The target was the ribosome hibernation promoting factor from Coxiella.

Target sequence: MHIQMTGQGVDISPALRELTEKKLHRIQPCRDEISNIHIIFHINKLKKIVDANVKLPGSTINAQAESDDMYKTVDLLMHKLETQLSKYKAKKGDHR

Starting antibody Fv, numbered sequentially along each chain: VH: EVQLVQSGAEVKKPGSSVKVSCKASGGSFRSYIISWVRQAPGQGLEWMGGIIPIFDFINYAQKFQGRVTITADESTSTAYMELSSLRSEDTAVYYCARRNFYYGPSSNYFVSWGQGTLVTVSS VL: NFMLTQPHSVSESPGKTVTISCTRSSGSVKNYFFYWYQQRPGSAPTTVIYRDNNRPSGVPDRFSGSIDSSSNSASLTISGLKTEDEADYYCQSGGDSVASMVFGGGTKLTVL

Folding the sequences together gives this model.
Amino acid sequence: MHIQMTGQGVDISPALRELTEKKLHRIQPCRDEISNIHIIFHINKLKKIVDANVKLPGSTINAQAESDDMYKTVDLLMHKLETQLSKYKAKKGDHR
Amino acid sequence: EVQLVQSGAEVKKPGSSVKVSCKASGGSFRSYIISWVRQAPGQGLEWMGGIIPIFDFINYAQKFQGRVTITADESTSTAYMELSSLRSEDTAVYYCARRNFYYGPSSNYFVSWGQGTLVTVSS
Amino acid sequence: NFMLTQPHSVSESPGKTVTISCTRSSGSVKNYFFYWYQQRPGSAPTTVIYRDNNRPSGVPDRFSGSIDSSSNSASLTISGLKTEDEADYYCQSGGDSVASMVFGGGTKLTVL
């Protein structure tokens, strides 16, 4: 699993990068099928926003979270990612 | 400064697919955010999806998930949108639009639009 | 997610001032940037306002944008109306994710 992190107009601190990477490595649904995860950190006026783009076989999953605090946003994003990956896994299983 | 030129109009039958191209000239295509927006006759603007070519970062509107495929070719500075399983309600003008992903001292924050591509789906 | 609501049409006489509203259904307008596009018949949209109240080069200063937190809306104001201002106008805010765009339903401006 390859992880990329990009700041759009914001700097990514080493602490934020390390925390985000650790949380991404703990994601369980479809873990062995994920080829790439790209995380984009950005701010829209007052909101701290994190987008994720996850590459899967024949599919791409997007998730986003926002809050007043970037570290809180990372936690919210992880929850949304796990939910969407679980839905992908369920849909893939429907063909069997 | 950035010009977006789209492929020509197409007439399609229901059930077929269409692939619209959007060629960017001038500027840093890799670092664009390319969005695809359609407009049915007499209707408003509807976002379909977008791509950031440098990252192959692709996002689809939920309504079009499973029917739309967005790609980019950096070597030709061209983005593509393919819509499959066409229905008559897919008759619309399809626009590409671009923003810069990175903004610096000379960056423009506003959207530039292609000229539009009419796709007519009729039996 | 959220919706942006615009009036279907507005009309006003040449030389007068018109305001087109764009109401956001959820999330405070102070937290998000708004954009306004002009579309003349048969043409692609063009940007007249970006990031709430900024004009691209070449857009007359009689076009202005504003935000009203009490009504949770953005507004496009066009003063000194000219017949060439007759067009459809769309508000747009960035969606919840990068690359996404959420549009209002559009407003037809008639200059009588």

All structures and binding outcomes here were predicted by computer, and none was measured.

The first variant changed heavy-chain phenylalanine 57 to lysine, light-chain tyrosine 32 to asparagine and light-chain aspartate 52 to threonine. Predicted affinity fell sharply against the parent sequence, meaning the best design so far. Heavy-chain Phe57 had rested against the target's His38, Ile40, Asp51, Ala52 and Asn53. Light-chain Tyr32 had hydrogen-bonded to target Glu66, and light-chain Asp52 had formed a salt bridge with target Lys45. The variant had no reliable pose, and the three changes could not be judged separately.

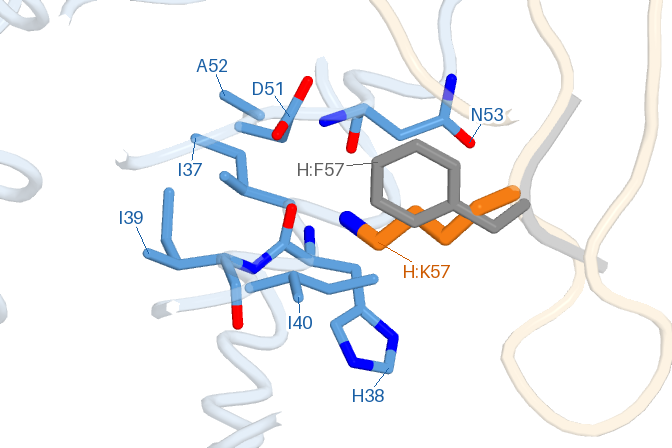
Heavy-chain phenylalanine 57 (gray) to lysine (orange), laid onto the parent's pose, with target residues including His38, Ile40 and Asn53 in blue. Throughout, dashed lines are the polar contacts of just the one model drawn; the text goes by what most predictions agree on, which may be fewer bonds.

Heavy-chain phenylalanine 57 to tryptophan, made alone, left predicted affinity about the same. The larger ring covered the same patch and added a hydrogen bond to target Asn62, while heavy-chain Phe55 gained contact with target Ile40. The site appeared to accept either aromatic ring, but the extra contacts brought no clear benefit and the change was not kept.

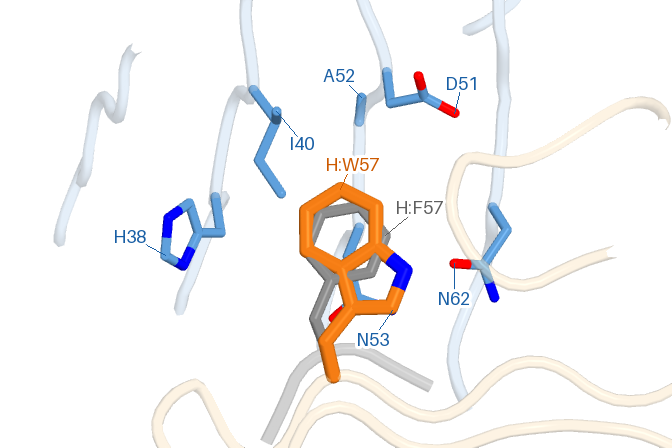
Heavy-chain phenylalanine 57 to tryptophan, beside target His38, Ile40, Asn53 and Asn62.

With light-chain tyrosine 32 changed to threonine, the antibody was expected to be a much weaker binder. The tyrosine had lain against target Glu66 and hydrogen-bonded to it, while its backbone bonded to target Lys45. No dependable complex emerged, probably because threonine, despite its hydroxyl, lacks the reach and flat surface of the ring.

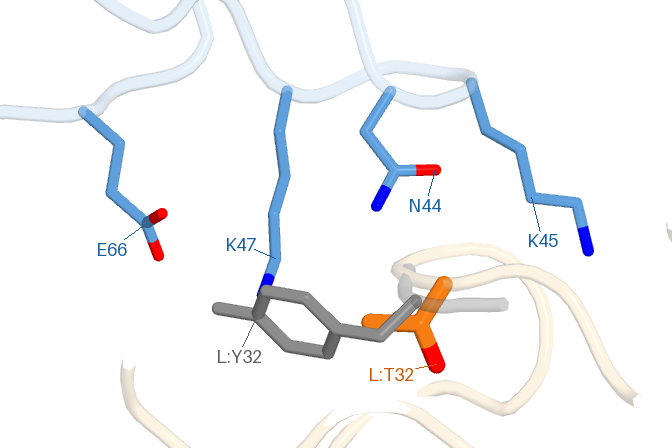
Light-chain tyrosine 32 to threonine, with target Asn44, Lys45, Lys47 and Glu66.

The next variant combined heavy-chain phenylalanine 57 to tryptophan, heavy-chain isoleucine 58 to tyrosine and light-chain serine 100 to glycine. Predicted affinity rose, and this became the parent sequence. Heavy-chain Trp57 again bonded to target Asn62. The isoleucine had offered only backbone hydrogen bonds, to target Asn53 and Asn62; tyrosine kept these, leaned on target Lys55 and Thr60, and hydrogen-bonded to the latter. Light-chain position 100 had no lasting contact in either form. Since tryptophan alone had been neutral, the gain presumably required one or both of the other changes.

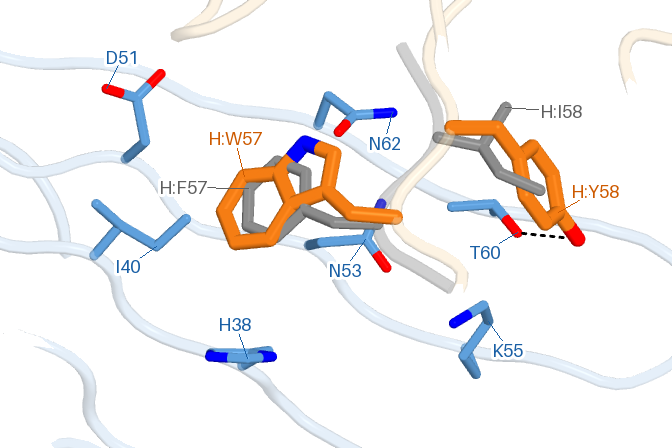
Heavy-chain phenylalanine 57 to tryptophan and isoleucine 58 to tyrosine, near target Ile40, Lys55, Thr60 and Asn62.

Heavy-chain phenylalanine 55 to leucine, heavy-chain tryptophan 57 to leucine and light-chain lysine 30 to tryptophan together caused a large fall in predicted affinity. The two heavy-chain rings had shared the target's His38 and Ile40, with the phenylalanine also reaching target Thr6. Light-chain Lys30 had bonded to target Lys45 through its backbone. The variant could not be placed with confidence. Leucines may have covered the target's strands poorly, although the bulky new tryptophan could also have interfered.

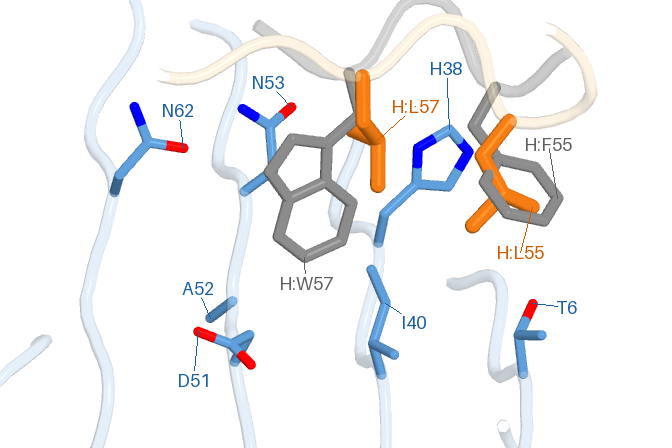
Heavy-chain phenylalanine 55 and tryptophan 57, each changed to leucine, with target Thr6, His38, Ile40 and Asn62.

Changing light-chain alanine 99 to methionine gave a variant expected to be a stronger binder, and it was carried forward. Neither residue, in the third light-chain loop, made steady contact with the target, so the contacts did not explain the gain.

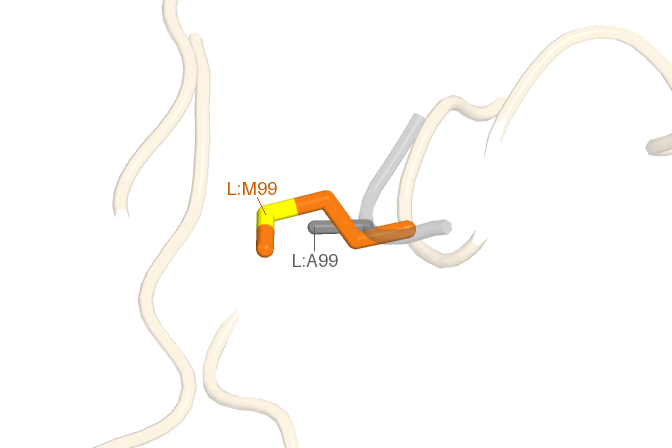
Light-chain alanine 99 to methionine, with no target residue near enough to be drawn.

Heavy-chain tyrosine 58 to threonine was paired with heavy-chain asparagine 108 to aspartate. Predicted affinity hardly moved, and the parent sequence stayed. Threonine gave up the contacts with target Thr60 but made backbone bonds to target Asn53 and Asn62, while heavy-chain position 108 had no stable contact before or after. Elsewhere, light-chain Tyr32 lost contact with target Lys47, and light-chain Phe33 lost its backbone bond to target Asn44. The result suggested that heavy-chain position 58 served largely through its backbone.

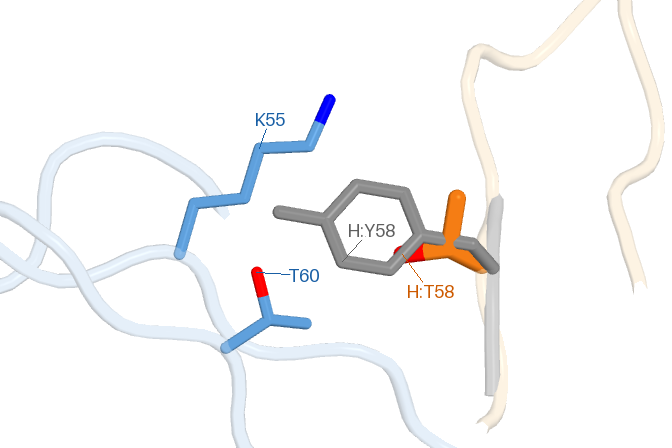
Heavy-chain tyrosine 58 to threonine, beside target Lys55 and Thr60.

Another variant changed heavy-chain tyrosine 102 to phenylalanine, light-chain aspartate 52 to proline and light-chain aspartate 96 to lysine. It was expected to be a far weaker binder. Heavy-chain Tyr102 had only grazed target Thr6. Light-chain Asp96 had made a backbone bond to target Gln64 and sat near the like charge of target Glu66, where lysine might seem suitable. Proline, however, removed the charge that paired with target Lys45 and may have distorted its loop. With the pose uncertain, any benefit from the lysine could not be seen.

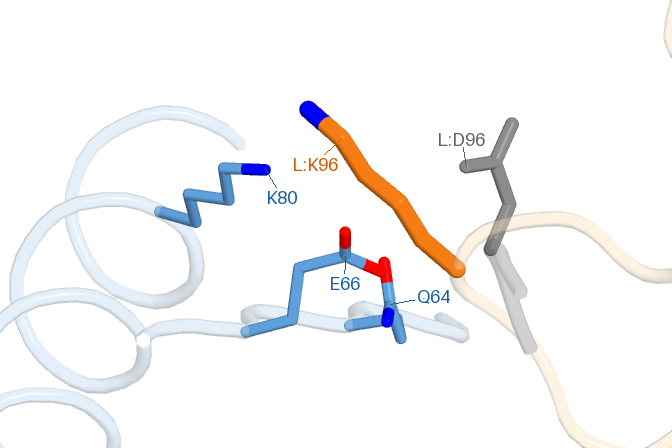
Light-chain aspartate 96 to lysine, laid onto the parent's pose, with target Gln64, Glu66 and Lys80.

When light-chain asparagine 31 and glycine 94 were both changed to aspartate, predicted affinity rose, and both entered the parent sequence. Light-chain Asp31 lay against target Lys47 as the asparagine had, and light-chain Asp94, like the glycine, only brushed target Asn44. Light-chain Phe33 traded a backbone bond to that asparagine for packing against it, and light-chain Asp96 lost its bond to target Gln64. Added negative charge may have suited the target's Lys45 and Lys47, but no new salt bridge appeared and neither change was tested alone.

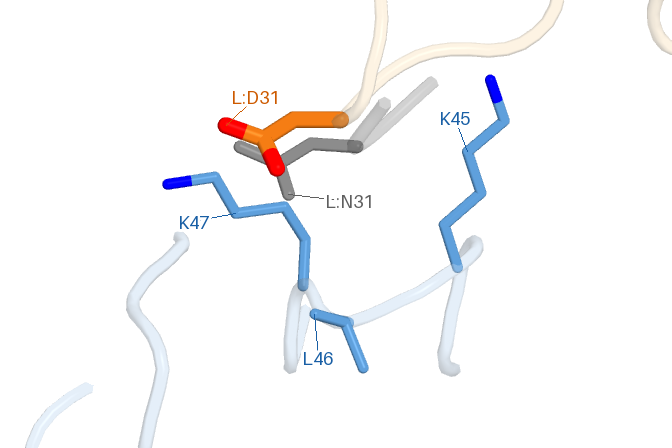
Light-chain asparagine 31 to aspartate, near target Lys45, Leu46 and Lys47.

Heavy-chain tyrosine 58 to phenylalanine came with light-chain tyrosine 32 to serine and light-chain aspartate 52 to leucine. Predicted affinity dropped steeply, and no trustworthy pose was found. The changes removed the groups that had bonded to target Thr60, Glu66 and Lys45, respectively. The light-chain pair seemed the likelier cause, since a small residue had already been costly at light-chain position 32 and tolerated at heavy-chain position 58.

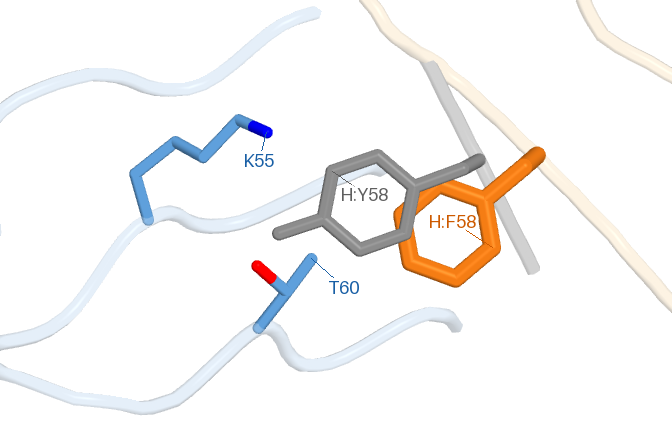
Heavy-chain tyrosine 58 to phenylalanine, with target Lys55 and Thr60.

A variant carrying heavy-chain tryptophan 57 to phenylalanine, heavy-chain tyrosine 58 to threonine and light-chain phenylalanine 33 to glutamate was expected to bind much more weakly. Its position on the target was unresolved. The heavy-chain changes removed side chains that had bonded to target Asn62 and Thr60, but each replacement had been tolerated in another setting. Suspicion therefore fell on the loss of light-chain Phe33, whose ring had rested against target Asn44 and Lys45. Glutamate may have been a poor substitute for that surface, even beside a lysine.

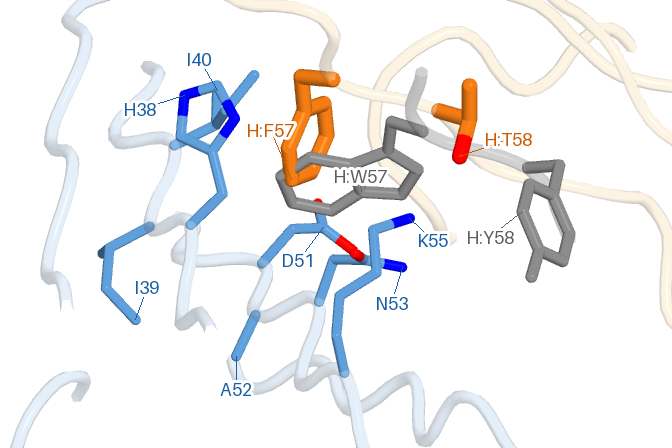
Heavy-chain tryptophan 57 to phenylalanine and tyrosine 58 to threonine, near target His38, Ile40, Asn53 and Lys55.

Heavy-chain phenylalanine 55 to arginine, on its own, lowered predicted affinity greatly and left no credible pose. The ring had covered the target's Thr6, His38 and Ile40. A flexible, charged side chain was probably ill suited to this partly nonpolar patch, which offered it no acidic partner.

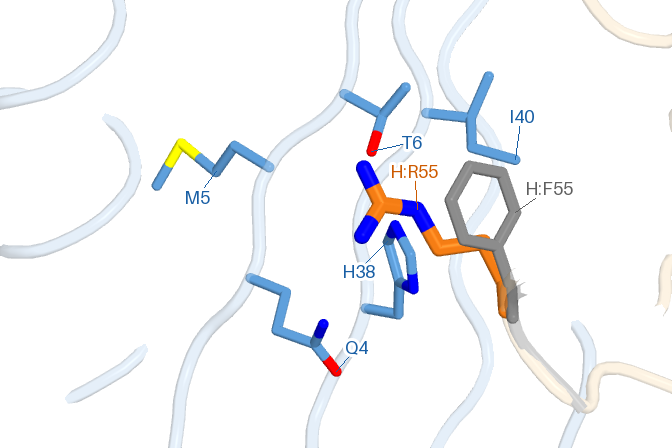
Heavy-chain phenylalanine 55 to arginine, laid onto the parent's pose, with target Thr6, His38 and Ile40.

Light-chain aspartate 94 was then changed to tyrosine, and predicted affinity fell a long way. The tyrosine still only skimmed target Asn44, but contacts shifted elsewhere. Light-chain Tyr32 lost both its hydrogen bond and its packing with target Glu66 and settled against target Asn44, while heavy-chain Trp57 lost its bond to target Asn62. New backbone bonds, from light-chain Phe33 and Asp96 to target Asn44 and His42 respectively, did not compensate. The large ring may have displaced its neighbours, and the lost charge may also have mattered.

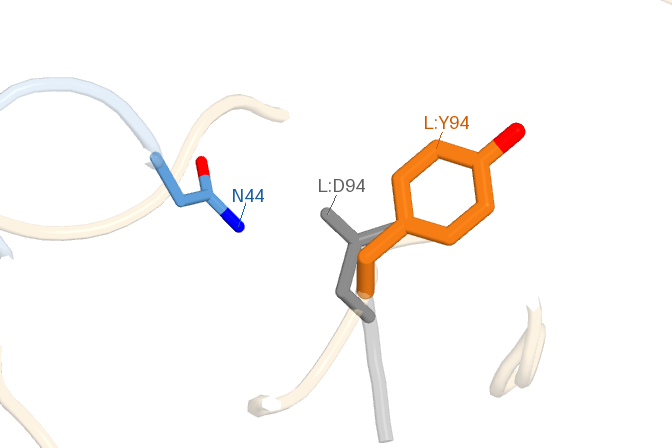
Light-chain aspartate 94 to tyrosine, beside target Asn44.

Heavy-chain tryptophan 57 to methionine, light-chain aspartate 31 to asparagine and light-chain tyrosine 32 to serine made a variant expected to be a far weaker binder. It took away the ring on the target's His38 and Ile40, the acid beside target Lys47 and the tyrosine on target Glu66, and it yielded no reliable complex. Shortening light-chain Tyr32 might have been enough, as with threonine, so the cost of methionine remained unknown.

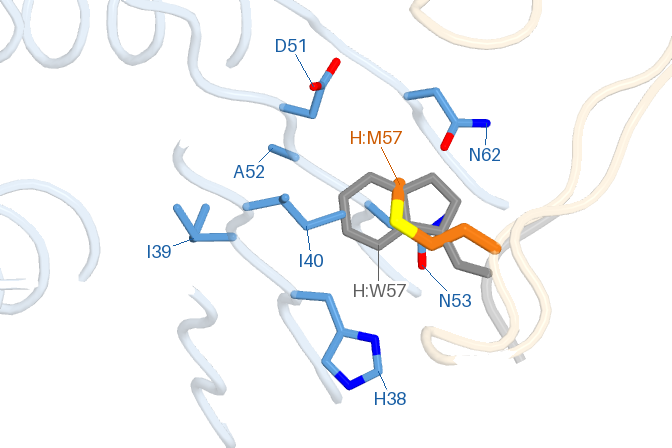
Heavy-chain tryptophan 57 to methionine, with target His38, Ile40, Asn53 and Asn62.

Heavy-chain tyrosine 58 to threonine and heavy-chain asparagine 108 to aspartate were tried again on the newer parent sequence. Predicted affinity was essentially unchanged, and the pair was not adopted. Threonine lost the contacts with target Thr60 but held the backbone bond to target Asn62, against which heavy-chain Asn59 no longer packed. Heavy-chain position 108 still made no steady contact. The tyrosine ring again looked dispensable, at least alongside this aspartate.

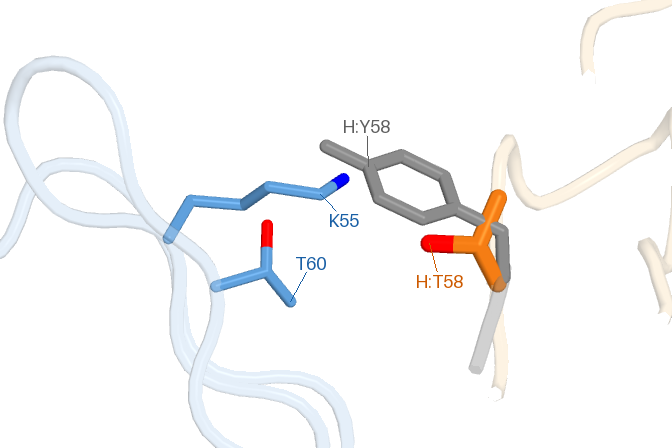
Heavy-chain tyrosine 58 to threonine, shown with target Lys55 and Thr60.

Changing light-chain phenylalanine 33 to glycine brought a large fall in predicted affinity. Where the ring had pressed against target Asn44 and Lys45, glycine scarcely reached either. This single change supported the importance of that packing, although glycine may also have loosened the loop.

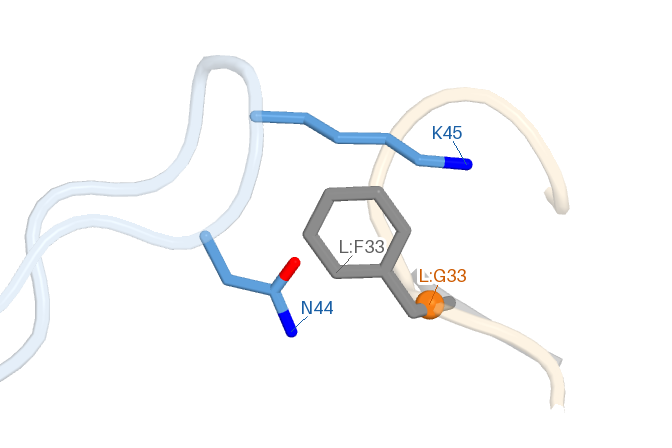
Light-chain phenylalanine 33 to glycine, beside target Asn44 and Lys45.

The best design overall carried heavy-chain phenylalanine 57 to tryptophan and isoleucine 58 to tyrosine, together with light-chain asparagine 31 to aspartate, glycine 94 to aspartate, alanine 99 to methionine and serine 100 to glycine. It was expected to be a far stronger binder than the starting antibody, and its interface was modelled with confidence.

Final sequence: VH: EVQLVQSGAEVKKPGSSVKVSCKASGGSFRSYIISWVRQAPGQGLEWMGGIIPIFDWYNYAQKFQGRVTITADESTSTAYMELSSLRSEDTAVYYCARRNFYYGPSSNYFVSWGQGTLVTVSS VL: NFMLTQPHSVSESPGKTVTISCTRSSGSVKDYFFYWYQQRPGSAPTTVIYRDNNRPSGVPDRFSGSIDSSSNSASLTISGLKTEDEADYYCQSDGDSVMGMVFGGGTKLTVL

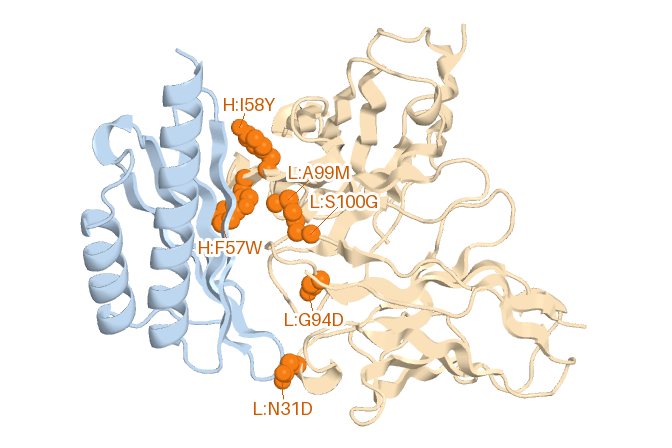
The whole final complex, with the target pale blue, the antibody pale orange and the side chains that differ from the start as orange spheres.

The predictions favored aromatic cover for the target's strands around Thr6, His38, Ile40 and Asn53. On the heavy chain this meant phenylalanine at 55 and either phenylalanine or tryptophan at 57, alongside Phe101, which was never varied. Heavy-chain position 58 appeared more permissive, keeping its backbone bond to target Asn62 as isoleucine, tyrosine or threonine.

On the light chain, the predictions favored Tyr32 against target Glu66 and Phe33 against target Asn44 and Lys45. Light-chain Asp52 seemed worth keeping for its salt bridge to that lysine, though it was only ever replaced along with other changes. Light-chain Asp31 and Asp94 helped as a pair, and light-chain Met99 helped without any steady contact. The changes to avoid were small residues in place of the light-chain rings at 32 and 33, a bulky ring at light-chain 94, and positive charge at heavy-chain 55 and possibly 57.